# A nanobody against a Bacillus GRAM domain-containing protein

The target, a GRAM domain-containing protein from Bacillus: MGLKEQAMKDFQEKISSTECIQGMITTYYEIQNGVSGLVGIANANSTPVKGILAYTEQQLLFYSEILGNLPISLQIPYYQINKIKETKHVFALFKTFPAIAVFHQEQEIFTTLGNEEEFIRLQAFFEKIKLISTN

The starting nanobody: QVQLQESGGGLVQSGGSLRLSCAASRNILILKTIGWYRQAPGNQRELVASITRGGILNYVDSVKGRFTISRDIAENTVYLQMNSLNPEDTAVYYCKGELLIGSLSVDYWGKGTQVTVSS

Here is the predicted structure of the unmutated complex.
Amino acid sequence: MGLKEQAMKDFQEKISSTECIQGMITTYYEIQNGVSGLVGIANANSTPVKGILAYTEQQLLFYSEILGNLPISLQIPYYQINKIKETKHVFALFKTFPAIAVFHQEQEIFTTLGNEEEFIRLQAFFEKIKLISTN
Amino acid sequence: QVQLQESGGGLVQSGGSLRLSCAASRNILILKTIGWYRQAPGNQRELVASITRGGILNYVDSVKGRFTISRDIAENTVYLQMNSLNPEDTAVYYCKGELLIGSLSVDYWGKGTQVTVSS
Repeated sequence: MGLKEQAMKDFQEKISSTECIQGMITTYYEIQNGVSGLVGIANANSTPVKGILAYTEQQLLFYSEILGNLPISLQIPYYQINKIKETKHVFALFKTFPAIAVFHQEQEIFTTLGNEEEFIRLQAFFEKIKLISTN
Repeated sequence: QVQLQESGGGLVQSGGSLRLSCAASRNILILKTIGWYRQAPGNQRELVASITRGGILNYVDSVKGRFTISRDIAENTVYLQMNSLNPEDTAVYYCKGELLIGSLSVDYWGKGTQVTVSS
């Protein structure tokens, strides 16, 4: 079963019966410093993890799998989001890529690892969220 | 890391009972939620019962009144008492623990235990 199929299963368990997934996109997510040891990653994650972002009428959702089989996820209702901002972010291994930062109780960083065409799609994904969350 | 190990599955006749155990390698109170899911052949995995860190219980409607989730915090173990079993309860039962680190949720799954209910 592919990553997108697993992500859809996870999202369906988390959304309400009146909520619909309105869009999905593949992206890379930076796991926060200090999390690696708590979940058993042998070293600090030097590369963002590939995952699926989705949005609904009410929230932003993210799903990924680390170590090949450990599901991780984010669930961020729009009312918790303070700001969504484009930035150039320094990732592990001293690489800098364009990224989208989502500020809520913490900062979540999503990137396309320098792929410009994919980043334009990621920008468009977040522009839709900005429109929904301002209404 | 959290490791979850299920036990207590097996073959039972309709109307019978089984008690499943899920032993955790760490203090179960670090988990936001721990509970049981099941998957029958050809079906999606579904929630059966869960318990939150604070003790709030949740059951799928089809098992309410028949199944009881409980925990022994001192033994790091969660139980599922399954009464009045019927063939539709036949599935692999999985223990799932949800660890919340900041905003990131990490799901730990056991390997599953088979429950087979014969007519």

The target site combines strand residues (Y29, L70 to L74, E108), helix residues (D10, E13, V35, L38, V39) and loop residues (Q32, N33, H104, E106). The nanobody meets it mainly through CDR3, where the mutations lie unless stated otherwise. Numbering is sequential along each chain and follows no antibody scheme.

All structures and outcomes here are computed, and none comes from an assay. Each variant is built on and compared with the template, the best design so far.

## G102→S, S103→K and Y108→R

Is this variant likely to gain or lose affinity? It is predicted to lose a great deal. In the template, binder S103 hydrogen-bonds to target E106 and E108, G102 grazes target E106, and Y108 rests on target L70. Lysine might seem to suit those glutamates, but the variant has no reliable pose, so its contacts are unknown.

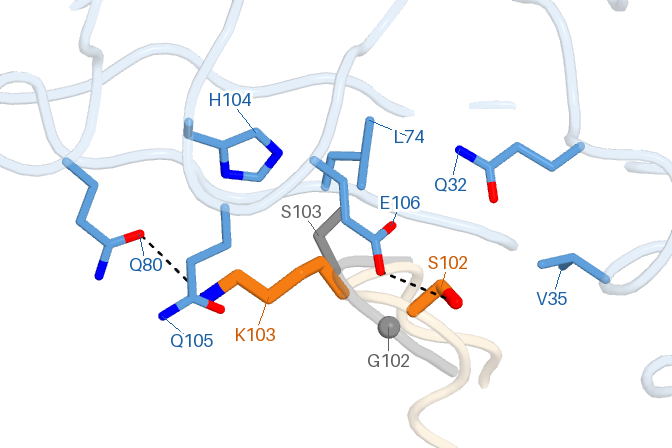
S103→K and G102→S near target Q32, H104 and E106, with old side chains gray, new ones orange and target residues blue. Only one of the repeated predictions is pictured each time, with dashes for its possible hydrogen bonds; the text follows the consensus of the predictions, so the two can differ.

## G102→S, S103→Y and D107→G

Would this variant be preferred over the template? No, the template is predicted to bind far better. Binder D107 lies against target P71 and shares a backbone hydrogen bond with it. Glycine could loosen that stretch, and tyrosine may be too large for serine's place by the target glutamates. With no dependable placement, both remain guesses.

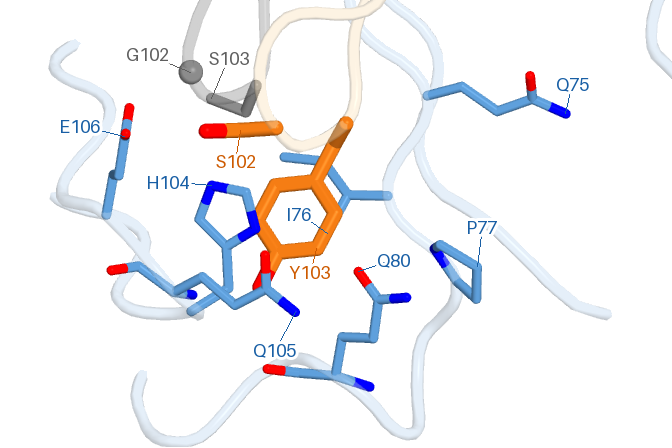
S103→Y and G102→S near target Q80, H104 and E106, with the variant laid onto the template's pose.

## I101→F and D107→E

Does binding survive these mutations intact? No, it is predicted to weaken. Binder I101 touches target V35 and L38, whereas phenylalanine touches V35 and V39. Binder E107 keeps the backbone bond to target P71 and the like charge near D10, but stops packing on P71.

Target V39 also gains contacts with binder Q1 (in the framework), L99 and Y108, while losing V106. New contacts evidently need not add up to a better predicted interface.

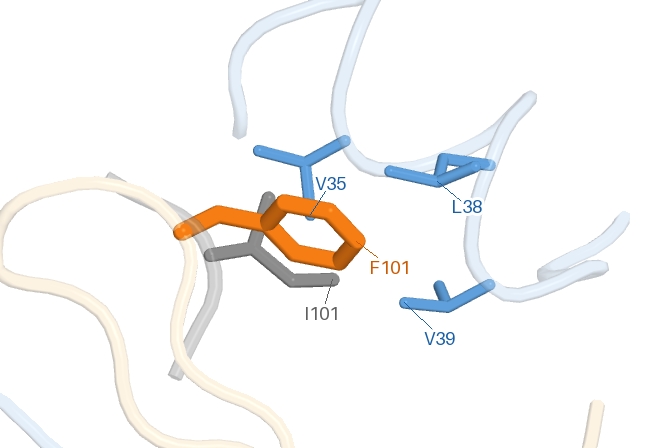
I101→F beside target V35, L38 and V39.

## I101→K and V106→W

True or false: these mutations change binding very little? False; predicted binding deteriorates sharply. Binder I101 covers target V35 and L38, and V106 sits against target V39, L70 and I72. The variant cannot be placed with confidence, perhaps because it brings a charge and a bulky ring to this nonpolar surface.

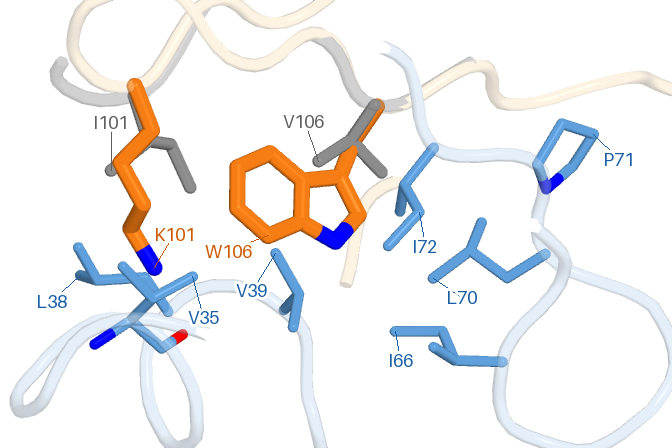
V106→W and I101→K near target V35, L38, V39, L70 and I72, with the variant laid onto the template's pose.

## I101→T and G102→R

Can I order this variant without worrying about binding? No, binding is expected to drop steeply, and no convincing complex emerges. Threonine offers target V35 and L38 less nonpolar surface than isoleucine, which is a plausible cost. Arginine replaces a glycine that only brushes target E106, and its effect cannot be separated here.

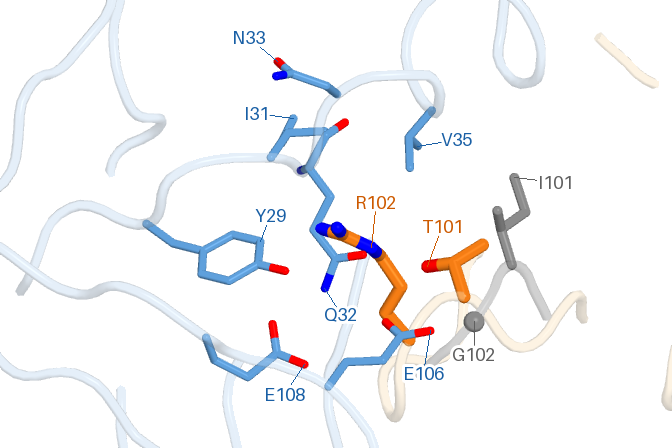
I101→T and G102→R near target Q32, V35 and E106, with the variant laid onto the template's pose.

## L104→R and Y108→W

Is affinity likely to rise or fall with this pair? It is predicted to fall a long way. Binder L104 nestles against target Y29, I72 and L74, a hydrophobic patch that probably suits a charged arginine poorly. Tryptophan also enlarges the ring that met target L70. The resulting pose is too uncertain to interpret.

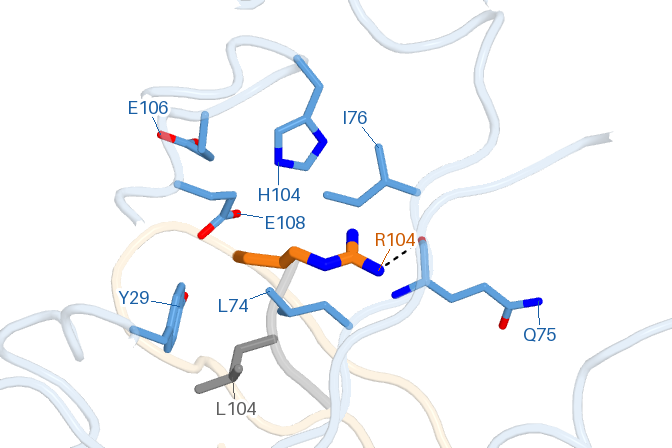
L104→R near target Y29, L74, E106 and E108.

## G102→N, L104→S and S105→Y

Would this variant engage the target better than the template? No, the prediction strongly favors the template and leaves the variant's position unresolved. Serine is too small and polar to replace leucine's packing on target Y29, I72 and L74, which may explain the loss. The variant also alters binder S105, whose backbone pairs with target S73, and the lightly engaged G102.

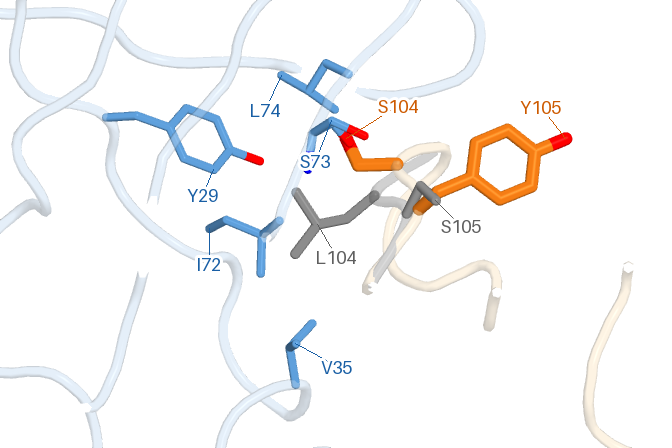
L104→S and S105→Y near target Y29, I72, S73 and L74, with the variant laid onto the template's pose.

## G102→Q, S103→G and V106→P

Does binding come through these mutations intact? No, it weakens greatly in the prediction, with no credible pose. Glycine removes the hydroxyl that binder S103 offers the target glutamates. Proline lands between binder residues 105 and 107, which pair like a strand with target S73 and P71, and may distort that backbone. Glutamine's part is unknown.

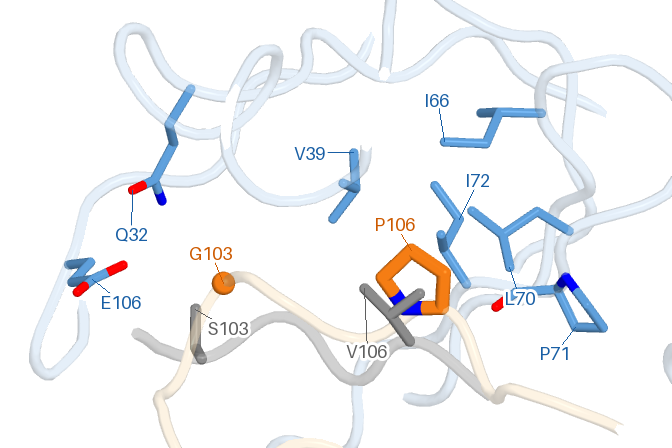
S103→G and V106→P near target L70, P71, I72 and E106, with the variant laid onto the template's pose.

## I101→K, S105→V and D107→Y

True or false: this variant binds much like the template? False; it is predicted to bind far worse and finds no trustworthy position. Lysine again replaces the residue that covers target V35 and L38, making it a suspect. Valine and tyrosine could in principle keep the backbone bonds to target S73 and P71, but neither is tested alone.

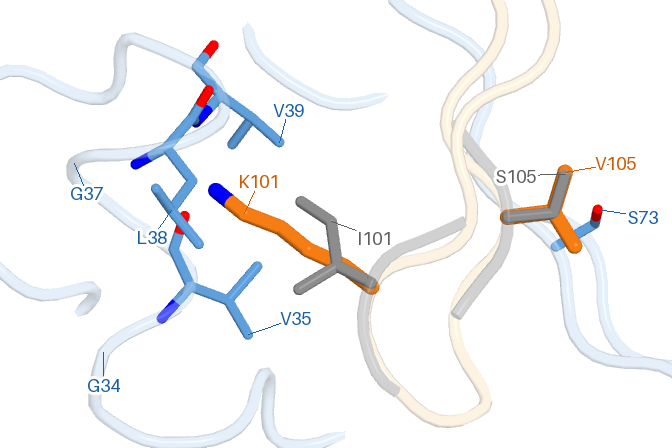
I101→K and S105→V near target V35, L38, V39 and S73, with the variant laid onto the template's pose.

## I101→F, S105→R and Y108→T

Is this a safe variant to order? No, binding is expected to drop heavily. Threonine removes the binder ring lying on target L70, and arginine adds a long charged side chain opposite target S73. The earlier F101 variant still docked and this one does not do so convincingly, so phenylalanine is probably not the whole cause.

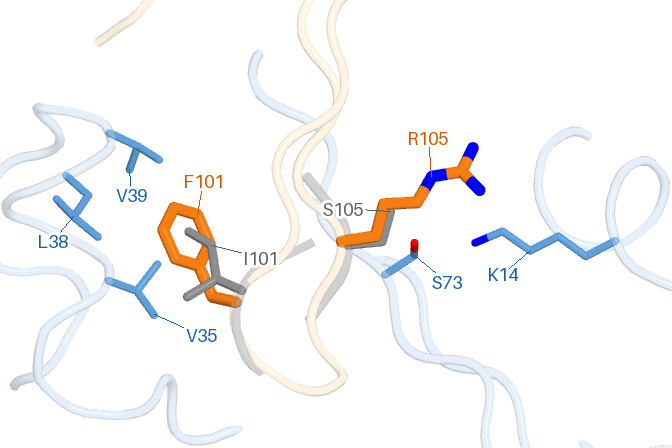
I101→F and S105→R near target K14, V35, L38, V39 and S73.

## L104→S and Y108→L

Should this pair gain or lose affinity? A large loss is predicted, and the binding mode becomes unclear. Both mutations shrink a packing residue: binder L104 against target Y29, I72 and L74, and binder Y108 against target L70. Losing nonpolar surface at both places is a reasonable explanation.

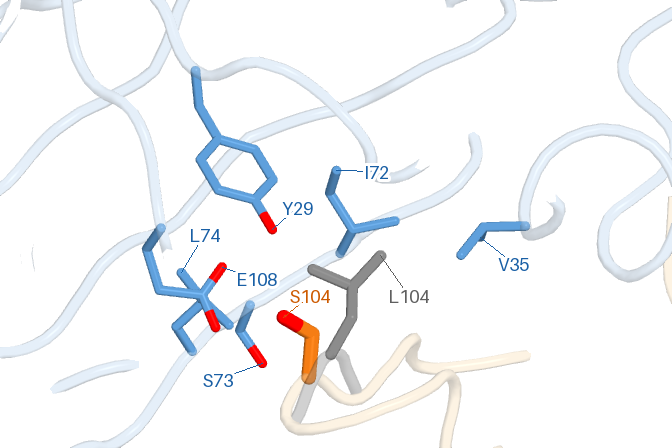
L104→S near target Y29, I72 and L74, with the variant laid onto the template's pose.

## L104→M, S105→Q and D107→T

Is this variant preferable to the template? No, the template is predicted to bind better. Binder M104 keeps target I72 and reaches I31, but gives up Y29 and L74. The backbone bonds to target S73 and P71 persist, T107 removes the like charge near target D10, and binder K96 gains a salt bridge to target E13.

The predicted loss despite these friendlier charges suggests that leucine's branched shape matters, although methionine is not isolated.

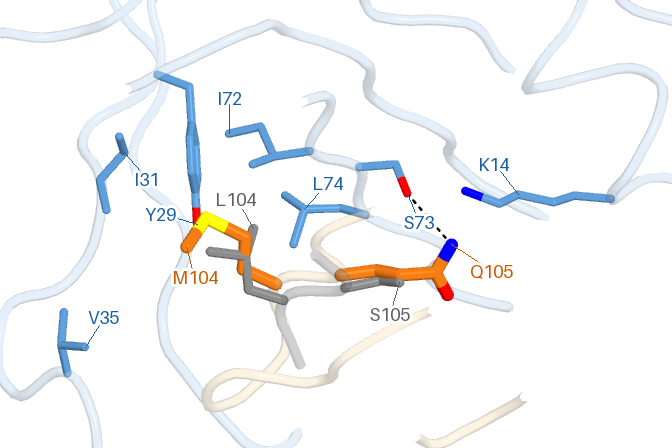
L104→M and S105→Q near target Y29, I31, I72, S73 and L74.

## L99→E and S105→T

Does binding survive this pair intact? Yes, and it is predicted to improve. Binder residue 99 has no lasting target contact before or after, and T105 keeps the backbone pairing with target S73. Binder L104 adds target I31, while V106 loses target V39.

Threonine's preference for strands might steady the loop, but the contacts do not clearly explain the gain. Both mutations are carried forward in the new template.

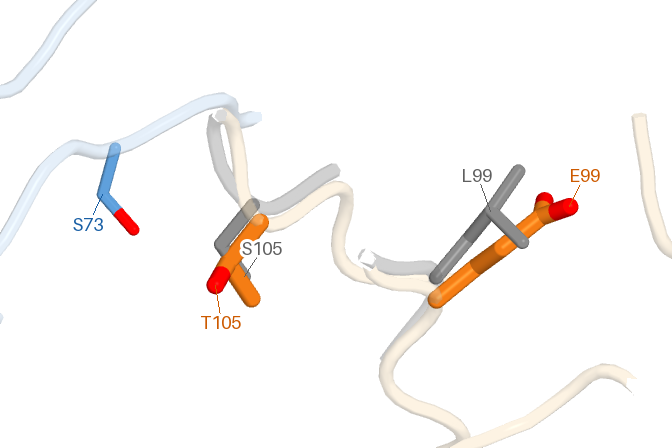
S105→T and L99→E, shown with target S73.

## I101→V and Y108→L

True or false: these mutations leave binding nearly unchanged? False; predicted binding declines. Binder V101 still reaches target V35 and L38, but L108 makes no persistent contact where tyrosine met target L70. That lost packing is the more visible explanation, though the shorter valine may contribute.

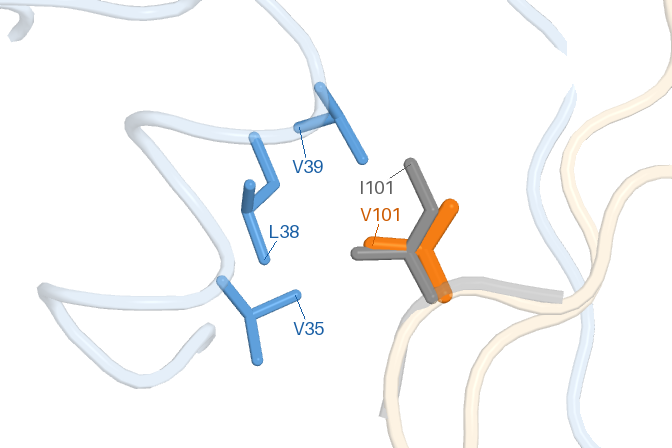
I101→V beside target V35, L38 and V39.

## S103→A, L104→F and T105→P

Can I order this variant and count on keeping binding? No, a severe drop is expected, with no well-defined pose. Alanine cannot make binder S103's hydrogen bond to target E108. Phenylalanine may fit poorly among target Y29, I31, I72 and L74, and proline has no backbone NH for pairing with target S73. Any of these could be responsible.

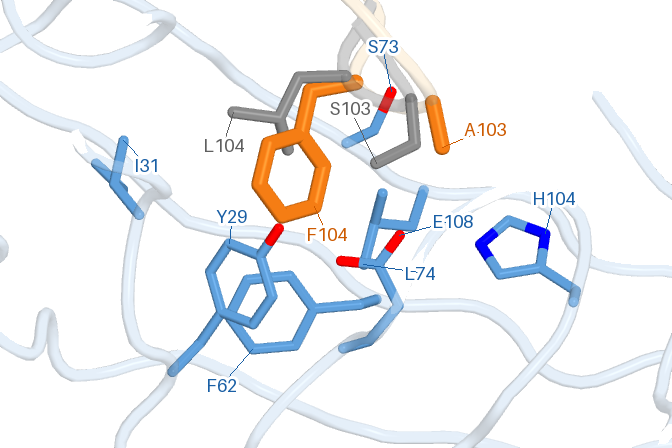
L104→F and S103→A near target Y29, I31, L74 and E108, with the variant laid onto the template's pose.

## T105→S and D107→S

Is this variant likely to gain or lose affinity? Likely neither; predicted affinity holds. Both binder serines keep their backbone bonds, to target S73 and P71, and S107 still packs on P71. The like charge near target D10 disappears, while binder L104 loses target I31.

These positions seem to work largely through their backbones, although opposing effects could be cancelling. The template stays as it is.

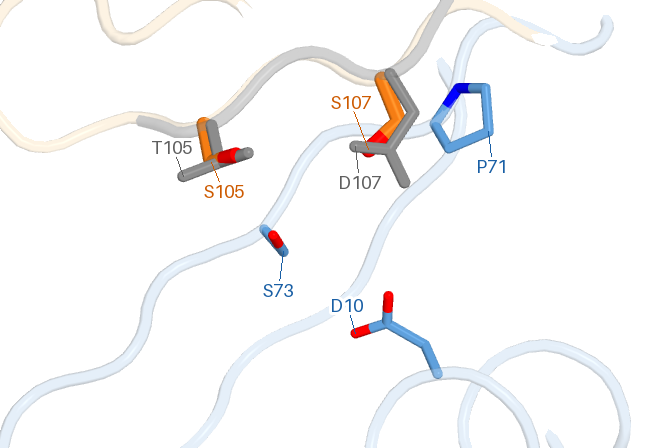
D107→S and T105→S near target D10, P71 and S73.

## I101→F, S103→Y and D107→I

Would this variant be chosen over the template? No, the template is predicted to bind much better, and the variant's placement is unreliable. Large rings replace binder I101, on target V35 and L38, and S103, bonded to target E108. Crowding is possible, and the effect of isoleucine beside target P71 cannot be read.

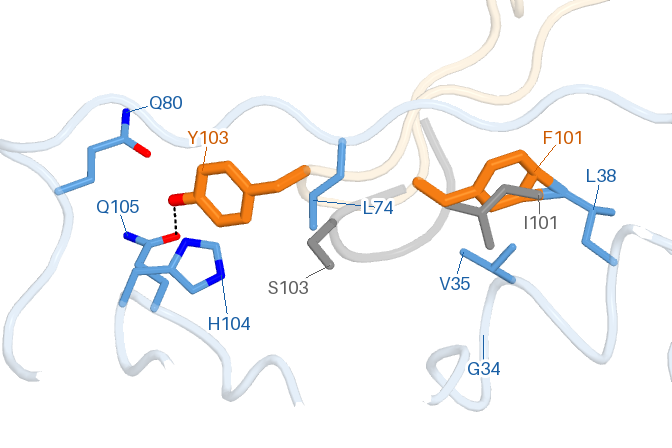
S103→Y and I101→F near target V35, L38, L74 and H104, with the variant laid onto the template's pose.

## L31→F, G102→R and V106→I

Does binding survive these mutations intact? Yes, and the prediction improves. Binder G102 only skims target V35, whereas arginine lies against target Q32 and E106, its positive charge suiting that acidic neighborhood. Binder I106 keeps target L70 and, with an extra carbon, recovers V39. Binder residue 31, in CDR1, makes no steady contact in either form.

The mutations are carried forward together, and none can be credited alone. Arginine's success here suggests that I101→T was the problem in their earlier pairing, though the template has changed since.

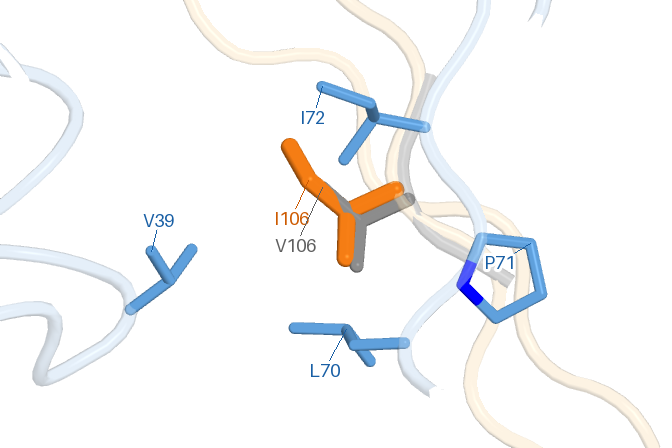
V106→I beside target V39, L70, P71 and I72.

## The best design and what this target wants

The best design overall: QVQLQESGGGLVQSGGSLRLSCAASRNILIFKTIGWYRQAPGNQRELVASITRGGILNYVDSVKGRFTISRDIAENTVYLQMNSLNPEDTAVYYCKGEELIRSLTIDYWGKGTQVTVSS

It carries L31→F, L99→E, G102→R, S105→T and V106→I. It is predicted to bind far better than the starting nanobody, with moderate confidence in the modelled interface.

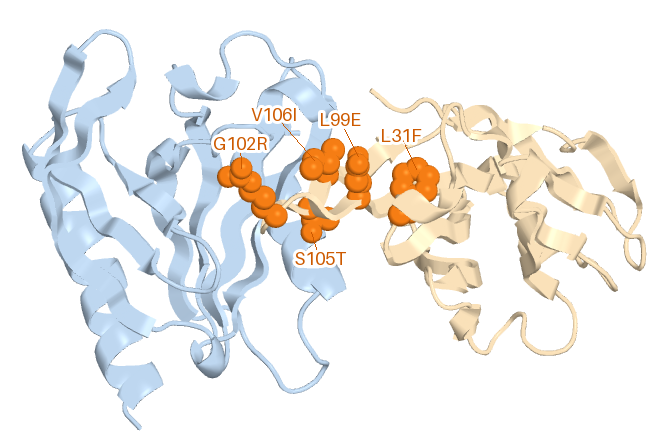
The final complex, with the target pale blue, the binder pale orange and side chains that differ from the start as orange spheres.

The predictions favor a CDR3 that pairs its backbone with target S73 and P71 through binder positions 105 and 107. Compact side chains suit these positions: threonine or serine at 105, and aspartate or serine at 107. Variants that remove the like charge near target D10 show no predicted gain.

Around that pairing, they favor hydrophobic residues of the right shape: binder I101 on target V35 and L38, L104 on Y29, I72 and L74, I106 on V39 and L70, and Y108 on L70. At the polar edge, binder S103 hydrogen-bonds to target Q32 and E108, and R102 has room beside target Q32 and E106.

The predictions argue against charged or small polar residues at the hydrophobic positions, larger rings at 101, 104 or 106, proline in the paired stretch, and replacing binder S103 or Y108. Since every variant combines mutations, these preferences are inferred from the overall pattern.